The starting design, a 63-residue minibinder, lay against a DUF4174 domain-containing protein from Rhizobium album, pairing its second strand with a target strand and resting its second helix on a target helix. All structures and outcomes here were computed, not measured.

Target sequence: MLKSLVTEILGSPVAPQPAAEGLQPFRGLNRVLLIFSDRDNAAAARQENLVLAERDGLAERDMIVLRIRGSAVQPLFGSPPPLDAERLRRDMDVVDGEFCTVLVAKDGTSKLRGGKPVSAGEIFALIDAMLDQEAAALSGAGMKR

Starting binder: QREDLTVEEARREGVNYVNLRDADGEVLQFIFENPAELTEEQLEAFERILEDFRRRRRRRRRQ

Predicted starting complex, target first:
């Protein structure tokens, strides 16, 4: 079996992504777009504008949109409970003051990470393509009923 | 310096992400859980999405 290459050193298995602990309240409920703000907020504002122009698409996909800047987590779409900015930066390995956009699925794992703003259409296309995989992950990850 | 991979190439190499680089060197990373468990239909859907993203990012070289 060619998968046996994996038992050799070359075939180290791909480790499952840990679910983002700072986003536990959204598990099974929402997809989350995290916008980690750059120092002058220019890229973050652009990312915000791109996605908030498509509010119906966000709602249809159960999305929450959050901007993280300094110690603050600002909800831009949706009504989240209080969240911890530093925890979210650690979850995503993001340095404060650097722009990063991250799409997190309902199972808490990241699906897209970019150093520049990403269009709403690209985000929606990715979500729509992953629906079956996400549903399977929620079933397999102990979302058993 | 990893070149853009197809999803199939990423599966074969045991990598759970694909990086798309634009002309400025900025990376958009697609991350998928358990790539060995993707169905052929899912692979085709993800490959189509990546191809579209690559096309858009090539066209935006050097503005």
């Amino acid at each position: 079996m060619l998968k046996s290459l994996v038992t050799e050193i070359l075939g180290s298995p791909v480790a499952p992504q840990p679910a983002a602990e700072g986003l536990q309240p959204f598990r099974g409920l929402n997809r989350v777009l995290l916008i980690f703000s750059d120092r002058d907020n220019a890229a973050a504002a652009r990312q915000e504008n791109l996605v908030l122009a498509e509010r119906d698409g966000l709602a249809e996909r159960d999305m929450i949109v959050l901007r993280i800047r300094g110690s603050a987590v600002q909800p831009l779409f949706g009504s989240p409970p209080p969240l911890d900015a530093e925890r979210l930066r650690r979850d995503m390995d993001v340095v404060d003051g650097e722009f990063c956009t991250v799409l997190v699925a309902k199972d808490g794992t990241s699906k897209l990470r970019g150093g520049k703003p990403v269009s709403a259409g690209e985000i929606f296309a990715l979500i729509d393509a992953m629906l079956d995989q996400e549903a399977a992950a929620l079933s397999g990850a102990g979302m058993k009923r | 310096q990893r070149e853009d991979l197809t999803v199939e190439e990423a599966r074969r190499e045991g990598v759970n992400y694909v990086n798309l680089r634009d002309a400025d060197g900025e990376v958009l990373q697609f991350i998928f859980e358990n790539p060995a468990e993707l169905t052929e239909e899912q692979l085709e859907a993800f490959e189509r999405i990546l191809e579209d993203f690559r096309r858009r990012r090539r066209r935006r070289r050097r503005q």

Target residues are labelled as such, and all others are the binder's. Val27, Gln29 and Ile31 made backbone hydrogen bonds with target Gly115, Arg113 and Lys111. Leu28, Phe30, Phe46 and Ile49 covered a nonpolar patch formed by target Leu112, Ala125, Leu126, Ala129 and Met130, flanked by salt bridges to target Lys116 and Glu122. Each mutant was made from, and compared with, the best design so far.

The first mutant carried L28I, F30R, F32E and L38Y. Leu28 and Phe30 had touched target Leu112, Phe30 also target Leu126, and Leu38 target Gln133, while Phe32 had no regular partner. With these replacements, predicted affinity fell sharply. No reliable pose emerged, perhaps because Arg30 brought a charge to the nonpolar patch.

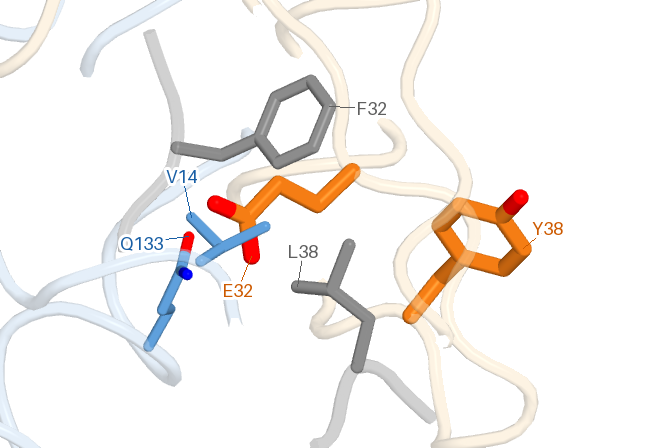
L38Y and F32E, overlaid on the earlier pose near target Val14 and Gln133, with old side chains gray, new ones orange and target residues blue. These views use one predicted model apiece and draw its polar contacts as dashes; only those that persist from model to model count as bonds in the text.

Next came N16D and F46L. Asn16 had rested on target Val14, and Phe46 on target Leu126, Ala129 and Met130. Introducing the pair gave looser predicted binding. The binder could not be placed with confidence; leucine may have been too small to fill the ring's space.

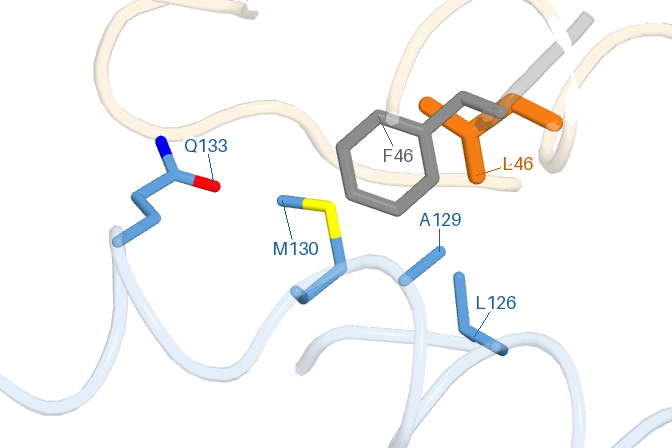
F46L beside target Leu126, Ala129 and Met130.

E26D, E37A, F53Y and R60E followed. Glu26 had leaned on target Lys116 and Phe53 on target Glu122; the other two had no lasting contact. Predicted binding improved, and all four replacements were carried forward. Glu60 formed a salt bridge with target Arg46, Tyr53 added a hydrogen bond to target Glu122 involving the backbone, Asp26 stayed against target Lys116, and Ala37 grazed target Gln133. The pose shifted, letting Gln42 bond to the backbone of target Ala129 while Asp22 and Asp24 lost their bridges to target Lys116. Offering an acid to a target arginine plausibly helped, though no replacement was tested alone.

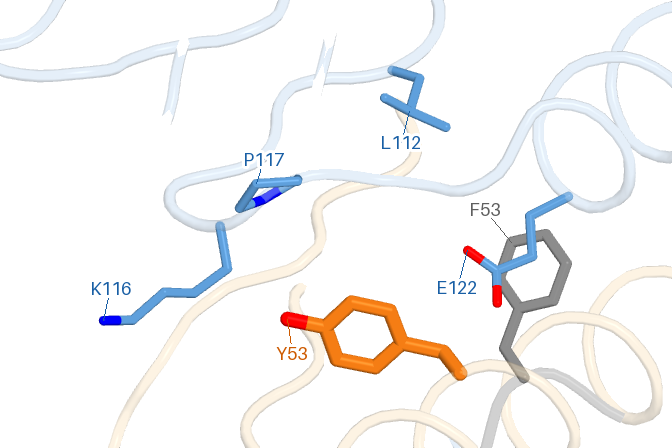
F53Y beside target Lys116, Pro117 and Glu122.

R56K and E60D preserved both charges. Arg56 had bridged to target Glu122, touched target Ser119 and bonded to the backbone of target Pro117; Glu60 had paired with target Arg46. Much weaker binding was computed, with no dependable pose. Lysine lacks arginine's branched hydrogen-bonding tip and aspartate is shorter than glutamate, but the cause remained uncertain.

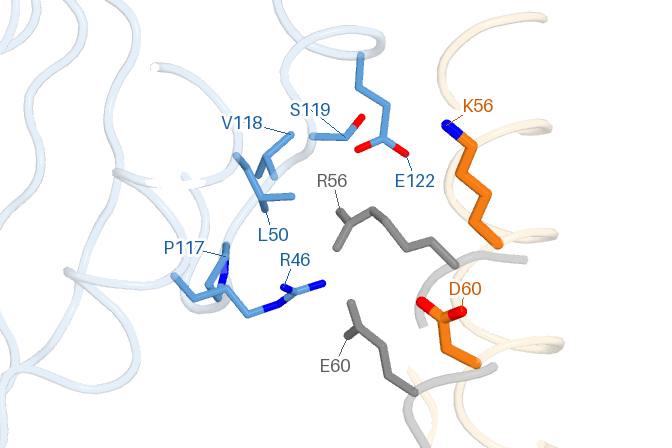
R56K and E60D near target Arg46, Pro117 and Glu122.

N16D returned with L43V, at positions that now touched target Pro16 and Leu2, respectively. Through these replacements, predicted affinity rose greatly, making this the best design so far. Neither new side chain kept a steady contact. Instead the binder shifted: Asp26 bridged to target Lys116, Phe30 reached target Leu126, and Glu33 bonded to the backbone of target Gln17. The benefit therefore seemed indirect. It also cast suspicion on F46L in the earlier N16D mutant, although the backgrounds differed.

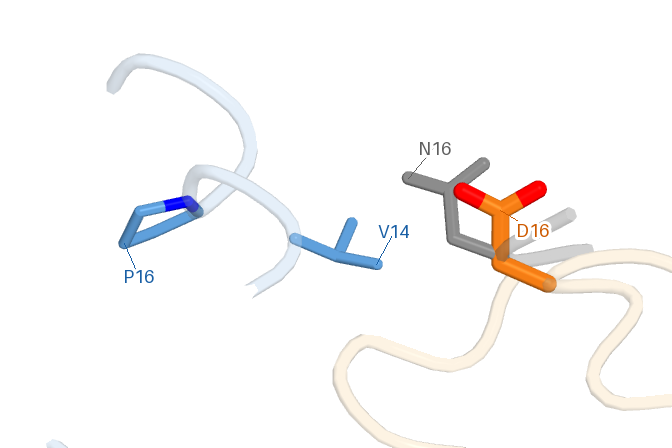
N16D near target Val14 and Pro16.

D24N, I31M, L38F and R56E were then combined. Asp24 had been free, Ile31 lay on target Ser110 and Lys111, Leu38 grazed target Gln133, and Arg56 bridged to target Glu122. Their introduction gave far looser modelled binding. Met31 and Phe38 made more contact, but Glu56 only brushed target Glu122, and Glu33 lost hydrogen bonds. Placing an acid beside an acid may have outweighed the extra packing.

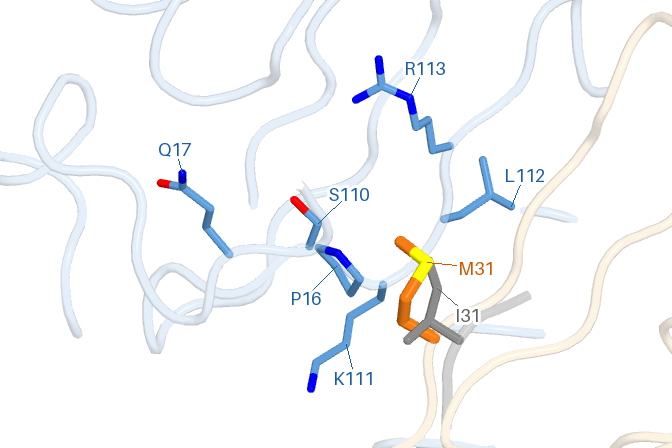
I31M among target Pro16, Ser110, Lys111 and Leu112.

Another mutant joined Q1S, E33D, Y53F and E60R. Gln1 had no partner; Glu33 had engaged target Gln17, Thr109 and Lys111, Tyr53 target Glu122, and Glu60 target Arg46. Predicted binding deteriorated greatly. In a shifted pose, Asp33 still bridged to target Lys111 but sat near the like-charged target Asp107. Phe53 kept its packing, while Arg60 lost target Arg46. Poorer charge matching at both sites was a likely contributor.

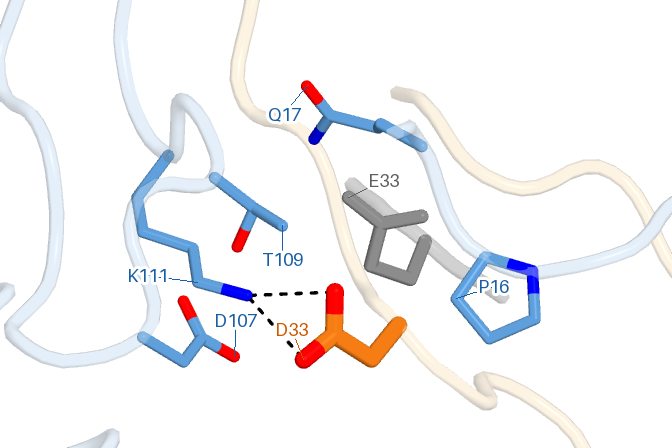
E33D near target Gln17, Asp107 and Lys111.

L28F, F30L, I31L and R57P altered three strand residues that had covered target Ser110 to Leu112 and Leu126, plus an arginine beside target Lys116. Computed binding was much weaker. The strand residues kept their partners, but Pro57 made no contact, the pose moved, and Glu33 and Gln42 lost hydrogen bonds. Proline, which lacks a backbone hydrogen-bond donor, may have distorted the helix.

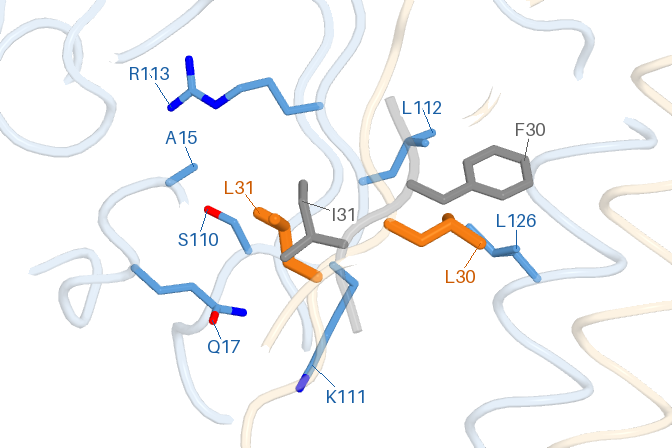
I31L and F30L against target Lys111, Leu112 and Leu126.

F30I, A37I, R56Q and E60D came next. Phe30 had touched target Leu112 and Leu126, Ala37 had skimmed target Gln133, and Arg56 and Glu60 had bridged to target Glu122 and Arg46. With these changes, predicted affinity held about steady, and they were not kept. Ile30 retained only target Leu126, Ile37 was free, and Gln56 made glancing contacts. Asp60 kept its bridge, while Asp22 and Asp24 regained target Lys116, perhaps compensating. Thus Arg56 was not indispensable, and E60D could be tolerated.

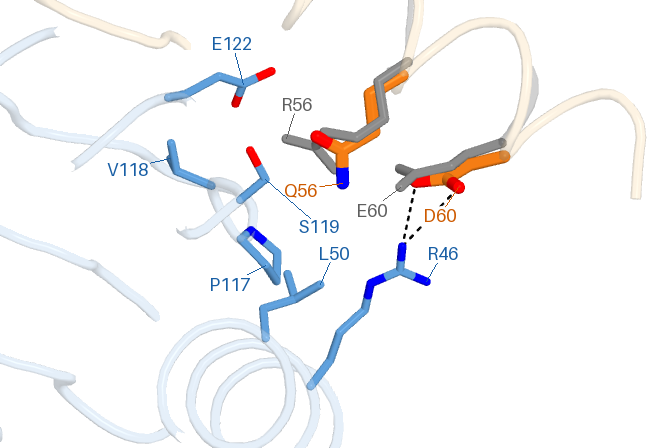
R56Q and E60D near target Arg46, Ser119 and Glu122.

D26N and I49V replaced an acid paired with target Lys116 and an isoleucine lying on target Glu122, Ala125 and Leu126. Introducing them gave far looser predicted binding. One removed a charge and the other a methyl group, but without a trustworthy pose neither could be blamed.

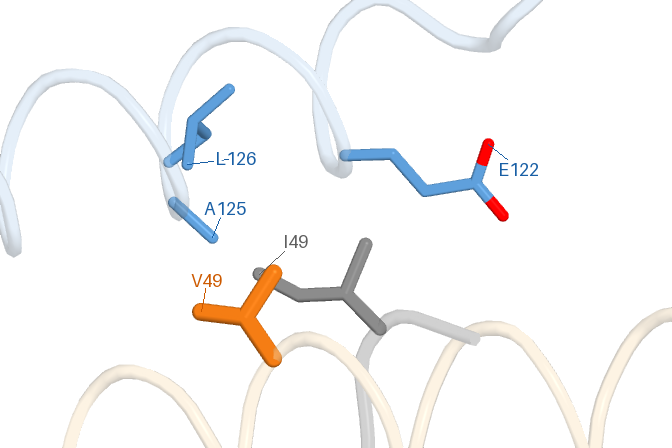
I49V beside target Glu122, Ala125 and Leu126.

D22W, D26S, V27S and E33S changed three residues near target Gly115 and Lys116, along with the glutamate holding target Gln17, Thr109 and Lys111. Modelled binding deteriorated markedly. Trp22 and Ser26 touched target Lys116, Ser27 kept the backbone bond, and Ser33 bonded only to target Lys111. Arg56 also released target Pro117, so several small losses may have added up.

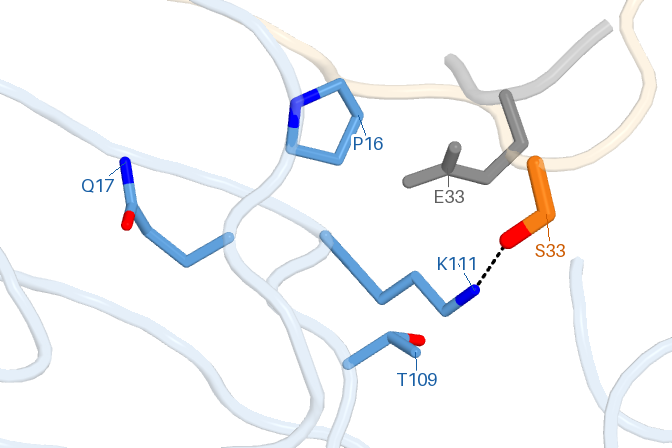
E33S near target Gln17, Thr109 and Lys111.

Before D22Q and Q42L, Asp22 had skimmed target Lys116, and Gln42 had hydrogen-bonded to target Ala129 and Gln133. Much weaker binding was computed for the pair. Gln22 was free, Leu42 lay against target Asp132 and Gln133, and the shifted binder lost its bonds from Glu33 to target Gln17. Leucine's side chain cannot form hydrogen bonds, which probably suited this polar edge poorly.

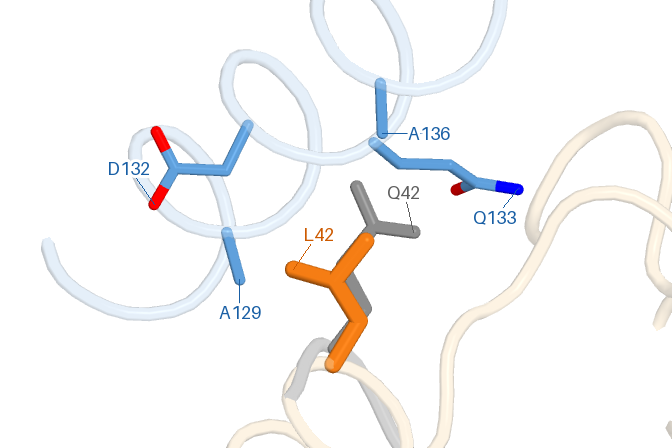
Q42L near target Ala129, Asp132 and Gln133, with the old binder overlaid on the new pose.

A23P, D26N, E33D and R56E altered a free loop residue and the salt-bridge partners of target Lys116, Lys111 and Glu122. Through them, predicted affinity fell steeply. Pro23 and Glu56 made no stable contact, Asn26 lost its bridge, and Asp33 kept its own but approached target Asp107. Repulsion involving the two new acids was a plausible cause.

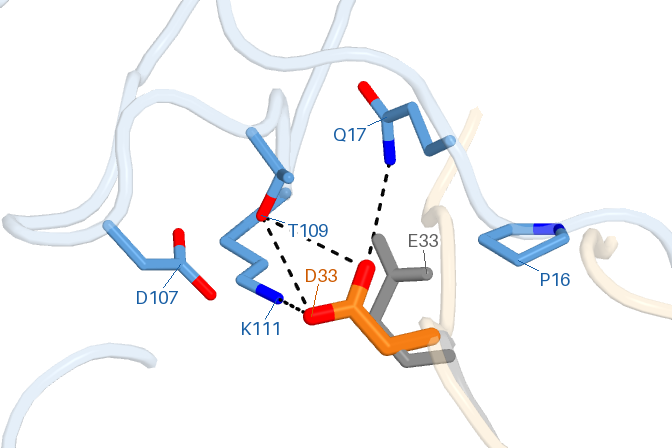
E33D beside target Asp107, Thr109 and Lys111.

F46V and I49L changed helix residues that together had covered target Glu122, Ala125, Leu126, Ala129 and Met130. Introducing both gave much looser modelled binding. Val46 scarcely reached target Leu126 and Met130, and Leu49 lost target Glu122. As with F46L, a smaller side chain seemed to leave the patch poorly covered.

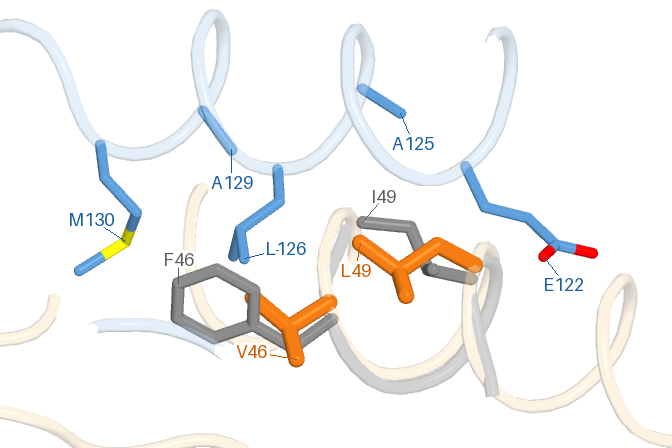
I49L and F46V against target Ala125, Leu126 and Met130.

E3P, at a position without contacts, was combined with E33D, Y53F and E60R, where the old residues had met target Lys111, Glu122 and Arg46, among others. Predicted binding deteriorated severely. Again Asp33 neared target Asp107, Arg60 lost its partner, and Gln42 and Ile49 gave up contacts as the pose moved. The resemblance to the Q1S mutant implicated the three shared replacements.

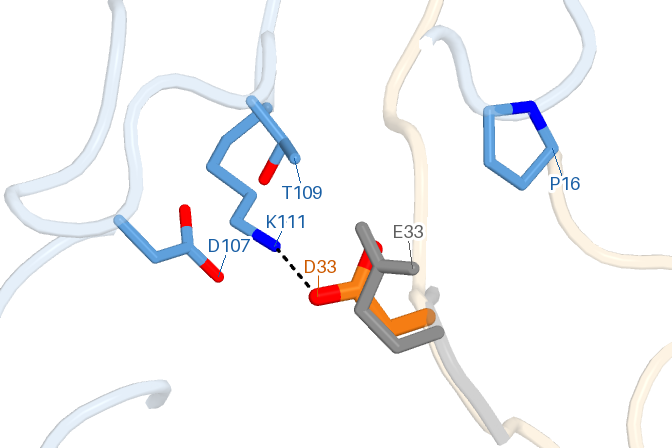
E33D near target Asp107 and Lys111, with the old binder overlaid on the new pose.

I49V was tried again with R62A. Ile49 had touched target Glu122, Ala125 and Leu126, whereas Arg62 had no partner. Computed binding was essentially unaltered, and the pair was not kept. Val49 lost only target Leu126. Valine therefore seemed adequate, pointing to D26N, or the combination, in the earlier I49V mutant.

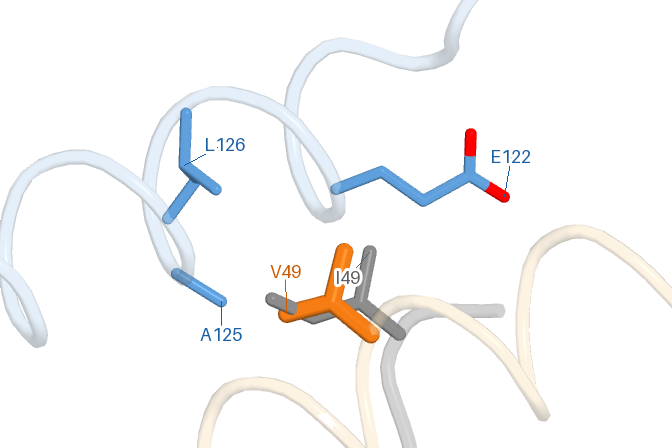
I49V near target Glu122, Ala125 and Leu126.

D26K and E33A replaced the acids bridging to target Lys116 and Lys111, the latter also bonded to target Gln17 and Thr109. With them, predicted affinity held roughly steady, and the best design so far stayed. Lys26 lay on target Gly115 and Lys116, and Ala33 made only faint contacts. Asp24 took over the bridge to target Lys116 and Ile31 reached target Pro16, possibly compensating. Lost contacts at positions 26 and 33 thus could not alone explain the earlier declines.

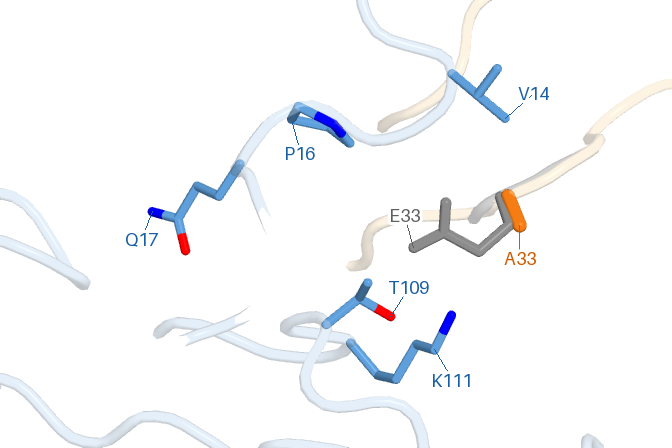
E33A near target Val14, Gln17 and Lys111.

F30L, E33A, F46H and I49S changed that same glutamate and three residues surrounding target Leu126. Their introduction gave far looser predicted binding, and no convincing pose. Since alanine had been tolerated at position 33, the smaller or more polar side chains over the nonpolar patch were the likelier cause.

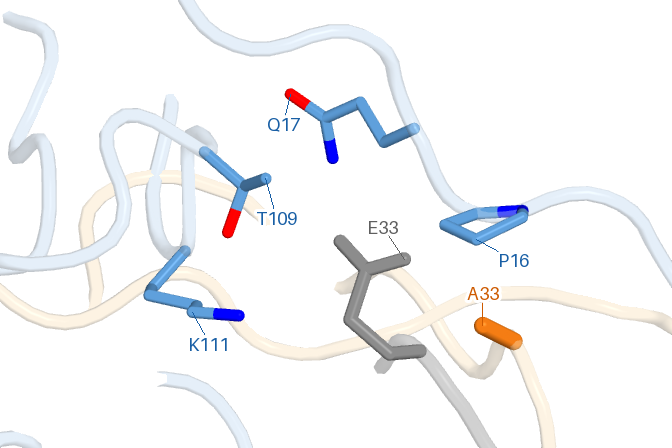
E33A, overlaid on the earlier pose near target Gln17, Thr109 and Lys111.

The best design overall was the fifth mutant, carrying N16D, E26D, E37A, L43V, F53Y and R60E. It had a confidently modelled interface and was predicted to bind far better than the start.

Final binder: QREDLTVEEARREGVDYVNLRDADGDVLQFIFENPAALTEEQVEAFERILEDYRRRRRRERRQ

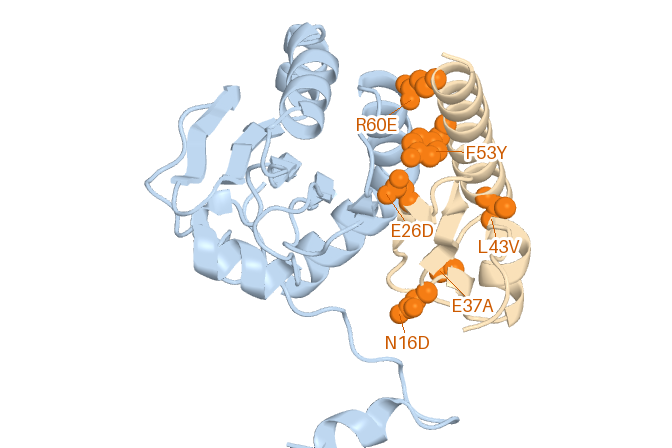
The final complex, with the target pale blue, the binder pale orange and side chains that differ from the start as orange spheres.

Against this target, the predictions favored a binder strand paired through the backbones of positions 27, 29 and 31, and nonpolar side chains at 28, 30, 46 and 49 over the patch around target Leu112 and Leu126. Phenylalanine appeared preferable at 46, whereas isoleucine at 30 and valine at 49 could be accommodated. Around this core they favored glutamine at 42, tyrosine at 53, arginine or glutamine at 56 near target Glu122, and an acid at 60 facing target Arg46. Asp26 and Glu33 suited the target's lysines but were replaceable. Because replacements always came in groups, the things to avoid remained inferences: polar residues over the patch, a smaller residue at 46, aspartate at 33, glutamate at 56, arginine at 60, and proline within the binding helix.